Q: A phenylalanine sits on a loop beside acidic residues in the sulfur-oxidizing protein SoxY, facing a helical minibinder of 91 residues.

The target sequence is MQWLRLICLAALCSALPARAAPAGDPFNSPLWPNMHKLMLGGGKVVFDPKVKVTIPERVEDGHFVPVTVDARELGEVRELVLFADYNPIPRALRYQPLAAQPRLSVAMRVNQATPIRAAALDGKGVWHVSGQWLDAPGGGCALPSQTRSTTDWNSLLGRVSGRAWREDGALRVRLGVMHPMDTGLVSNVARFNIEQLDIRDADNRLLARLETDASLAENPLFTLHLRPTPTPLLRASSQDNDGNHYTATLPLAP

The starting binder is DELLLKALKIVKEIIIEEIKELKEQLKDVDEFAAFDKLMQKNASPEDKKRRKKAFKESRKEILQKIKKKKIQLAIIEILIILLTIQIKIEQ

Predicted structure:
């Protein structure tokens, strides 16, 4: 009896997830006050596990770190900010879902071990912040982009390719842009990055907007989830910090 | 003992839901990786290898989490059975 009770109690303790929202920064990052000010304008913050950040726990290469953010449990989300405290370029993107779900997948460059955080602004003006610790080697943002060594990269620069299809009550979009996403941290290579990506319907209505930064991985990839719309096609448009514009029509898969 | 049994059953359902969520994450990583492979067709061999390795690492970690949760679920199910038997013996 008592030994079985002890085993059951141990199993419950080991299996029971943390249920309470943390009162303060779960990472105790010394840079959190700076991130709060710079990324969120010093707005009202709660640390909230309802914002789900999915990353690998450890990477051997900081050049390409897949990240998924899902804030659907919050209901209305006005914008979402993805950032890493200890990156030299901390913000990766700012996302306005508009007619989309507050979830997305991208890849980041990460320059060292860091919290990777997502902050979602709810309809009441409160930032819900969550994150995961990434264990990464140094230097991911200071390495040259490999895009420039791609055969015919100059003719492929800015090419937007992708598709959209209807799935699970959403219009799912996957797209990529051929672009080096140079951070400016490599000698004699100026910063050169996509700054904005817009998704529009056939009537040119804005459905989703991303402001993007050089801490996204090169040849940036995006998965977005639009709310159902009867559009026969989607238009993707982007621009970089050199004033180049890149556009594409995304086919709807059957 | 009745309260403990009820707690174990609640934890069982939580673990089942966690496994479901992890399987959805696994599907999402695999689909993103497949899309990346298609989009990076003309990338350098080094870049292709780096990106493929990153997705393999994400996949590996999700699979390890699923395995750990499945082991936890099996242990909880066994304890539910044992505690149910113990309660019947004491009646």
């Amino acid at each position: 009896m008592q030994w079985l009770r002890l085993i059951c109690l141990a199993a419950l303790c080991s299996a029971l997830p943390a249920r309470a929202a943390p009162a303060g920064d779960p990472f105790n990052s010394p840079l959190w006050p700076n991130m709060h000010k710079l990324m969120l304008g010093g707005g009202k913050v709660v640390f909230d596990p309802k914002v789900k950040v999915t990353i690998p726990e450890r990477v051997e290469d900081g050049h390409f770190v897949p990240v998924t953010v899902d804030a659907r449990e919050l209901g209305e989300v006005r914008e979402l900010v993805l950032f890493a405290d200890y990156n030299p370029i901390p913000r990766a993107l700012r996302y306005q879902p508009l007619a989309a779900q507050p979830r997305l997948s991208v890849a980041m460059r990460v320059n060292q071990a860091t919290p990777i955080r997502a902050a979602a602004l709810d309809g009441k003006g409160v930032w819900h912040v969550s994150g995961q610790w990434l264990d990464a080697p140094g230097g991911g943002c200071a390495l040259p982009s490999q895009t420039r060594s791609t055969t015919d990269w100059n003719s492929l620069l800015g090419r937007v390719s992708g598709r959209a299809w209807r799935e699970d009550g959403a219009l799912r979009v996957r797209l990529g842009v051929m672009h080096p996403m140079d951070t400016g941290l490599v000698s004699n290579v100026a910063r050169f990055n996509i700054e904005q990506l817009d998704i529009r319907d056939a009537d040119n209505r804005l459905l989703a907007r991303l402001e993007t930064d050089a801490s996204l991985a090169e040849n940036p990839l995006f998965t977005l989830h639009l709310r159902p719309t009867p559009t026969p096609l989607l238009r993707a448009s982007s621009q970089d910090n050199d004033g180049n514009h890149y556009t594409a029509t995304l086919p709807l898969a059957p | 003992d009745e309260l403990l049994l009820k707690a174990l059953k609640i934890v069982k359902e939580i673990i089942i839901e966690e496994i479901k969520e992890l399987k959805e994450q696994l599907k999402d990583v695999d689909e993103f990786a497949a899309f990346d492979k298609l989009m990076q067709k003309n990338a350098s061999p080094e870049d292709k290898k780096r990106r493929k390795k990153a997705f393999k690492e994400s996949r590996k970690e999700i699979l390890q989490k699923i395995k750990k949760k499945k082991i936890q679920l099996a242990i909880i199910e066994i304890l539910i059975i044992l505690l149910t038997i113990q309660i019947k013996i004491e009646q």

What is the evidence for each mutation's effect?

A: Structures and outcomes alike are computed from predictions of the interface, not measured.

Q: The first trial is Ala7→Trp/Lys53→Arg. Binder Ala7 touches target Leu12, and Lys53 forms a salt bridge with target Glu60. How would engagement change?

A: Predicted engagement is about unchanged, so the starting design remains the current lead. Trp7 still touches Leu12, while Arg53 loses the bridge, suggesting that it is dispensable.

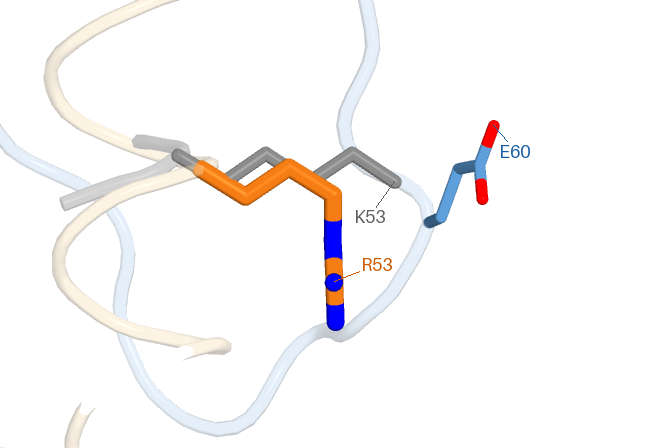
Lys53→Arg beside target Glu60, with the old side chain gray, the new one orange and target residues blue. In every panel, a dashed line is a polar contact in that particular model; only those that persist from model to model count as bonds in the text.

Q: Next is Ala7→Thr/Glu31→Arg/Ala43→Leu/Arg50→Gln. Ala7 meets target Leu12, Glu31 pairs with target Arg172 and Arg174, Ala43 has no steady partner, and Arg50 pairs with target Asp61 and Glu218. Is this variant stronger?

A: No, it is predicted to be far weaker, with no reliable placement on the target. Arg31 may repel the target arginines, though any of the mutations could contribute.

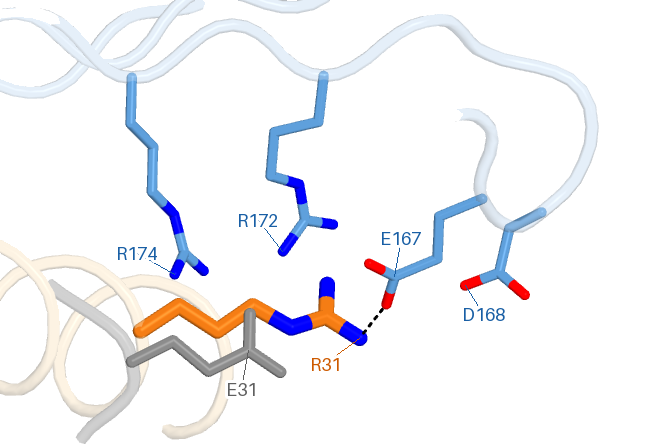
Glu31→Arg with target Glu167, Asp168, Arg172 and Arg174.

Q: Binder Phe35 rests against target Gly162, Arg174, Leu175 and Leu221. Would Phe35→Lys make it bind differently?

A: Yes, far more weakly in the prediction, which finds no convincing bound arrangement. A flexible, charged chain probably cannot replace a nonpolar ring lying against these strands.

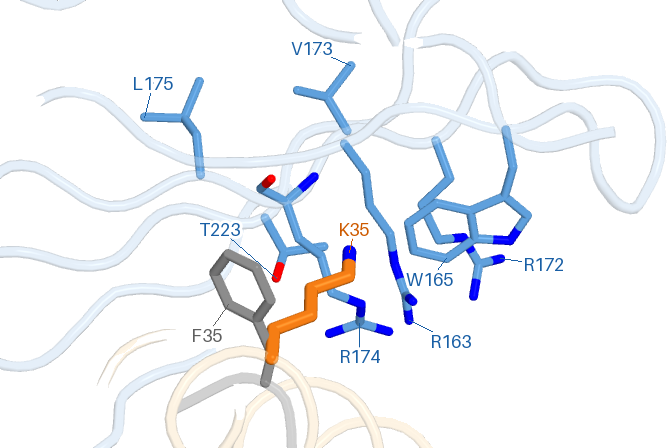
Phe35→Lys, overlaid on the earlier pose, with target Trp165, Arg174 and Leu175.

Q: What would Arg50→Thr/Arg51→Trp do? Arg50 bridges to target Asp61 and Glu218, while Arg51 touches target Phe64 and hydrogen-bonds to Glu218's backbone.

A: It greatly weakens predicted engagement, leaving the binder's position uncertain. Lost polar contacts or tryptophan's bulk could be responsible.

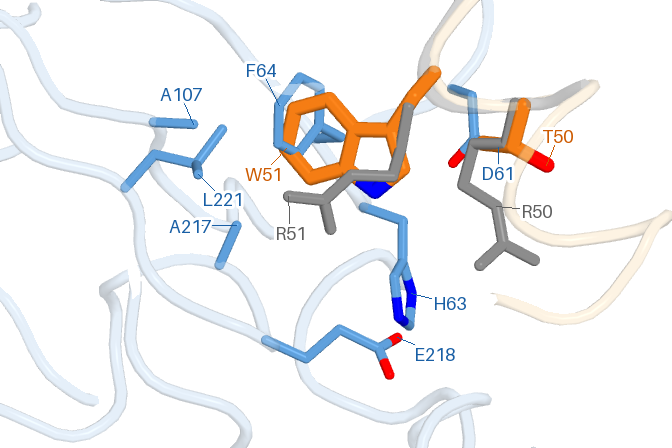
Arg50→Thr/Arg51→Trp, overlaid on the earlier pose, with target Asp61, Phe64 and Glu218.

Q: Binder Asp36 touches target Leu221, and Leu79 touches target Ile7 and Cys8. Is Asp36→Pro/Leu79→Lys stronger than the current lead?

A: No, it is modelled as equivalent. Both positions keep their partners, and Pro36 adds target Ser161, though binder Phe35 loses some packing. Lysine's hydrocarbon stem may stand in for leucine.

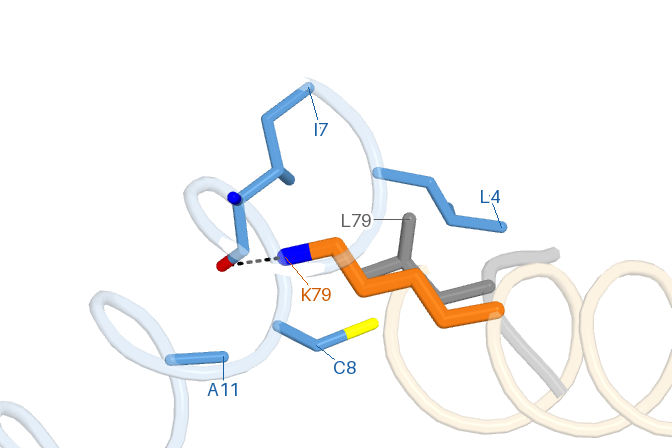
Leu79→Lys with target Leu4, Ile7, Cys8 and Ala11.

Q: Would Ile15→Leu/Phe35→Tyr/Asp36→Leu/Ala43→Glu alter binding? Ile15 grazes target Ala15, Phe35 and Asp36 share target Leu221, and Ala43 makes no lasting contact.

A: Yes, predicted binding is weaker. Tyr35 now hydrogen-bonds to target Ser161 and Leu36 meets target Asn219, both leaving Leu221. Leu15 and Glu43 only brush the target. The added hydroxyl may draw the ring from its nonpolar seat, but this trial does not isolate it.

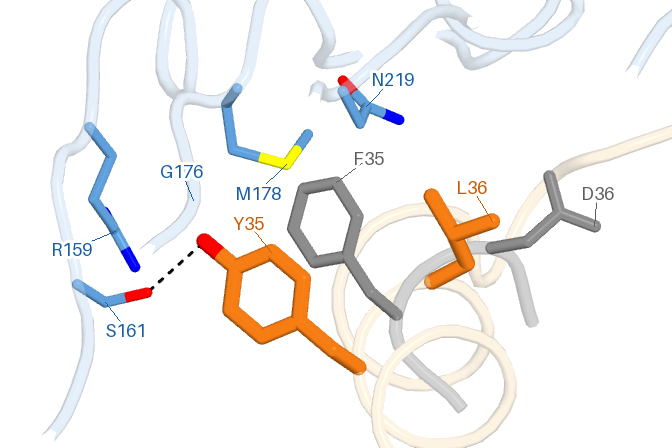
Phe35→Tyr/Asp36→Leu with target Ser161 and Asn219, the old binder overlaid on the new pose.

Q: Binder Lys27 pairs with target Glu167, and Phe55 lies against target Phe64 and Pro66. How would Lys27→Thr/Phe55→Gly affect engagement?

A: It weakens computed engagement, so the starting design still leads. Neither replacement holds a steady contact. The missing bridge, the missing ring and glycine's tendency to loosen helices are all plausible causes.

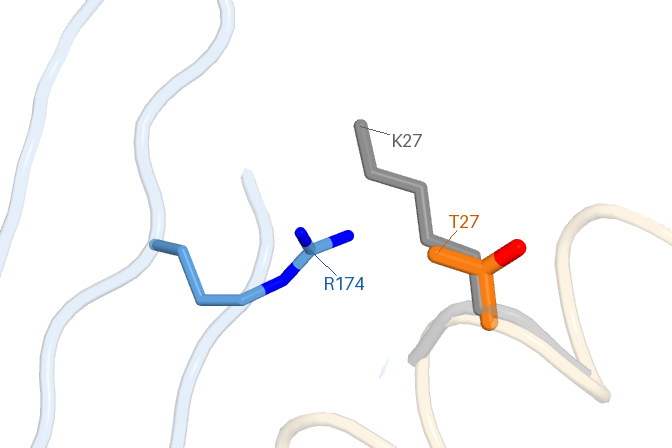
Lys27→Thr with target Arg174, the old binder overlaid on the new pose.

Q: Arg51→His replaces the binder arginine that touches target Phe64 and the Glu218 backbone. Is that a stronger binder?

A: Yes, it is predicted to be far stronger and becomes the current lead. His51 keeps Phe64 but drops the backbone hydrogen bond, and binder Phe32 gains target Pro66 and Thr223. The compact ring may let the neighboring helix settle more snugly.

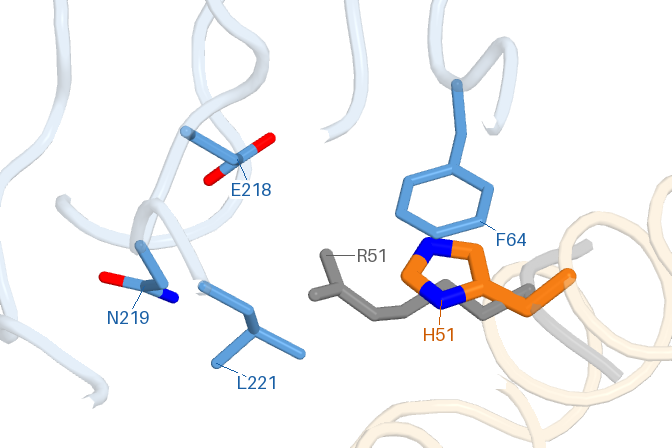
Arg51→His with target Phe64, Glu218, Asn219 and Leu221.

Q: Would Asp1→Lys/Gln25→Glu/Phe35→Glu/Ser58→Phe bind differently from that lead? Asp1 pairs with target Arg5, Gln25 hydrogen-bonds to target Thr54, Phe35 covers target Arg174, Leu175 and Leu221, and Ser58 skims target Ile55, Pro56 and Pro66.

A: Yes, it is expected to bind far more weakly. Phe58 gains packing, but Lys1 faces a like charge, Glu25 loses the hydrogen bond and Glu35 loses Leu175. Charge at position 35 again looks costly, although the blame may be shared.

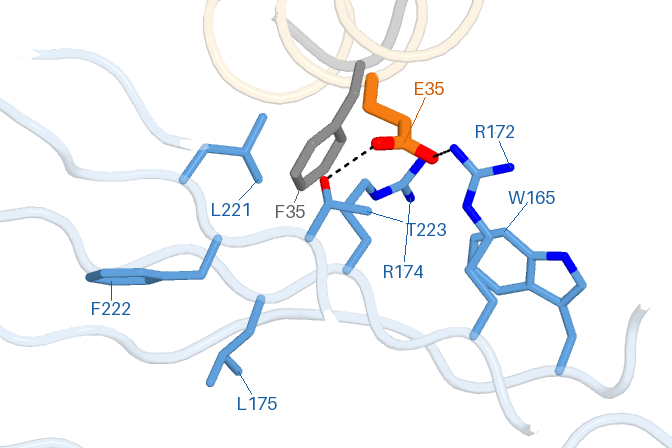
Phe35→Glu with target Arg174, Leu175 and Leu221.

Q: How would Leu4→Ile/Lys27→His/Asp47→His/Lys69→Trp change engagement? Binder Leu4 touches target Arg5, Cys8 and Leu9, Lys27 pairs with target Glu167, Asp47 meets target Gln146, and Lys69 grazes target Ala18.

A: Modelled engagement stays about level, so the lead stands. Ile4 keeps the same neighbors, the histidines hydrogen-bond to their predecessors' partners, and Trp69 rests on Ala18. These seem to be roughly even exchanges.

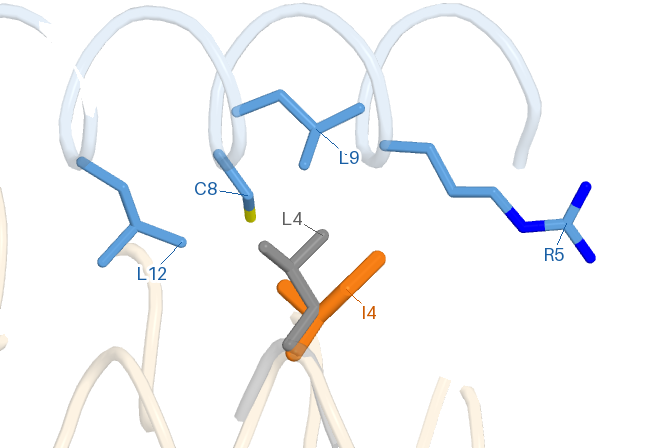
Leu4→Ile with target Arg5, Cys8, Leu9 and Leu12.

Q: In the current lead, Glu31 pairs with target Arg172 but lies near target Glu167, and Ala34 has no regular partner. Is Glu31→Asp/Ala34→Glu stronger?

A: Yes, it is predicted to be stronger, and both mutations carry forward. Asp31 bridges to target Arg172 and Arg174, and Glu34 also reaches Arg174. Better charge pairing and less repulsion from Glu167 probably help, though neither mutation is tested alone.

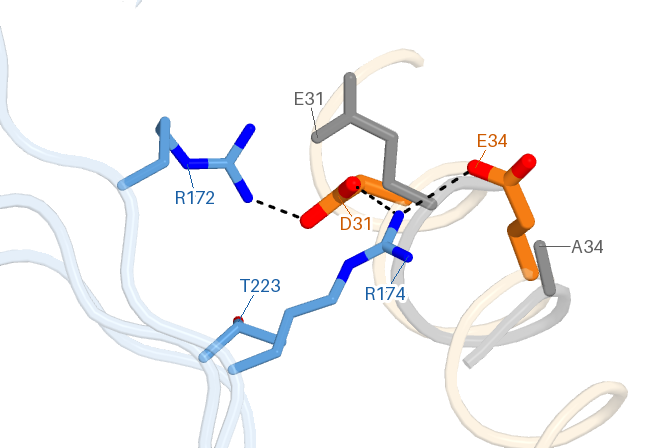
Glu31→Asp/Ala34→Glu with target Arg172, Arg174 and Thr223.

Q: Binder Arg50 forms a salt bridge with target Asp61. Would Arg50→His make any difference?

A: Essentially none to predicted binding, and the lead is unchanged. His50 still touches Asp61 and hydrogen-bonds to the target backbone there and at Phe64, perhaps offsetting the lost bridge.

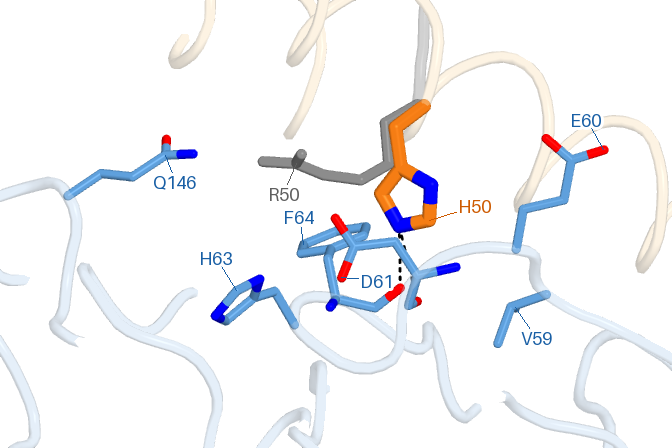
Arg50→His with target Val59, Asp61, His63 and Phe64.

Q: What about Asp47→Lys/Arg50→His/Glu57→Ile/Glu61→Gln? Asp47 brushes target Gln146, and Arg50 pairs with target Asp61. Binder Glu57 touches target Pro56, and both it and binder Glu61 lie near the target's own Glu57.

A: This strengthens predicted engagement and becomes the current lead. Ile57 lies against target Pro56 and Arg58, and Gln61 hydrogen-bonds to the backbone of target Ile55 and Glu57. His50 makes its backbone bonds again, while Lys47 has only glancing contacts. Since His50 alone is neutral, removing acids near the target's acidic loops is a plausible explanation.

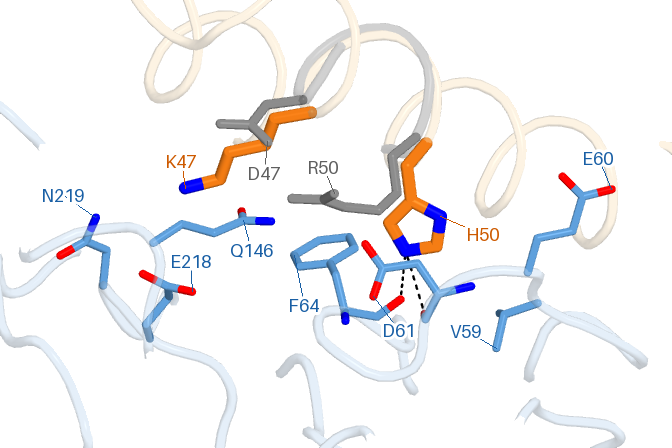
Asp47→Lys/Arg50→His with target Asp61, Phe64, Gln146 and Glu218.

Q: Binder Ile15 just reaches target Ala15, and Leu82 touches target Leu4. Is Ile15→Ala/Leu82→Ser stronger?

A: No, it is computed to be equivalent and is not kept. Ala15 on the binder loses contact, while Ser82 still meets target Leu4. Neither position seems to need bulk.

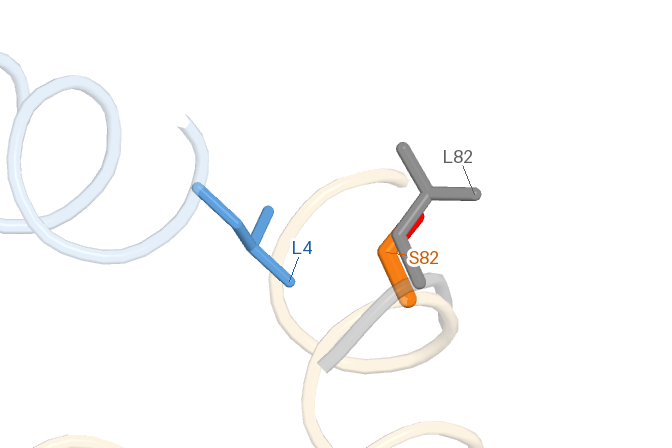
Leu82→Ser beside target Leu4.

Q: Which design is best overall?

A: The one carrying Glu31→Asp/Ala34→Glu/Asp47→Lys/Arg50→His/Arg51→His/Glu57→Ile/Glu61→Gln. It is predicted to bind far better than the start, with a confidently modelled interface.

Its sequence is DELLLKALKIVKEIIIEEIKELKEQLKDVDDFAEFDKLMQKNASPEKKKHHKKAFKISRKQILQKIKKKKIQLAIIEILIILLTIQIKIEQ

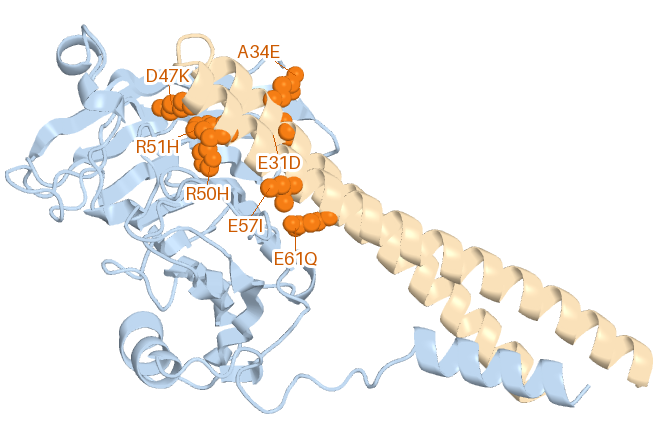
The final complex, with the target pale blue, the binder pale orange and side chains that differ from the start as orange spheres.

Q: What does SoxY want from a binder?

A: The predictions favor an aromatic center, with binder Phe32 and Phe35 on the strands around target Leu221, and His51 and Phe55 against target Phe64. Phe35 and His51 have the clearest support, from single mutations, while Phe32 is supported only by its contacts.

Around that center, they favor acids at binder positions 31 and 34, facing target Arg172 and Arg174. Along the target loop from Ile55 to Asp61, they favor a nonpolar side chain at binder position 57 and a neutral hydrogen-bonding one at 61, with histidine or arginine at 50. Binder positions 4, 7, 79 and 82, on the target's N-terminal helix, appear more tolerant.

They argue against charge at binder position 35 and, less certainly because other mutations come along, against tyrosine there, arginine at 31, tryptophan at 51 and glycine at 55.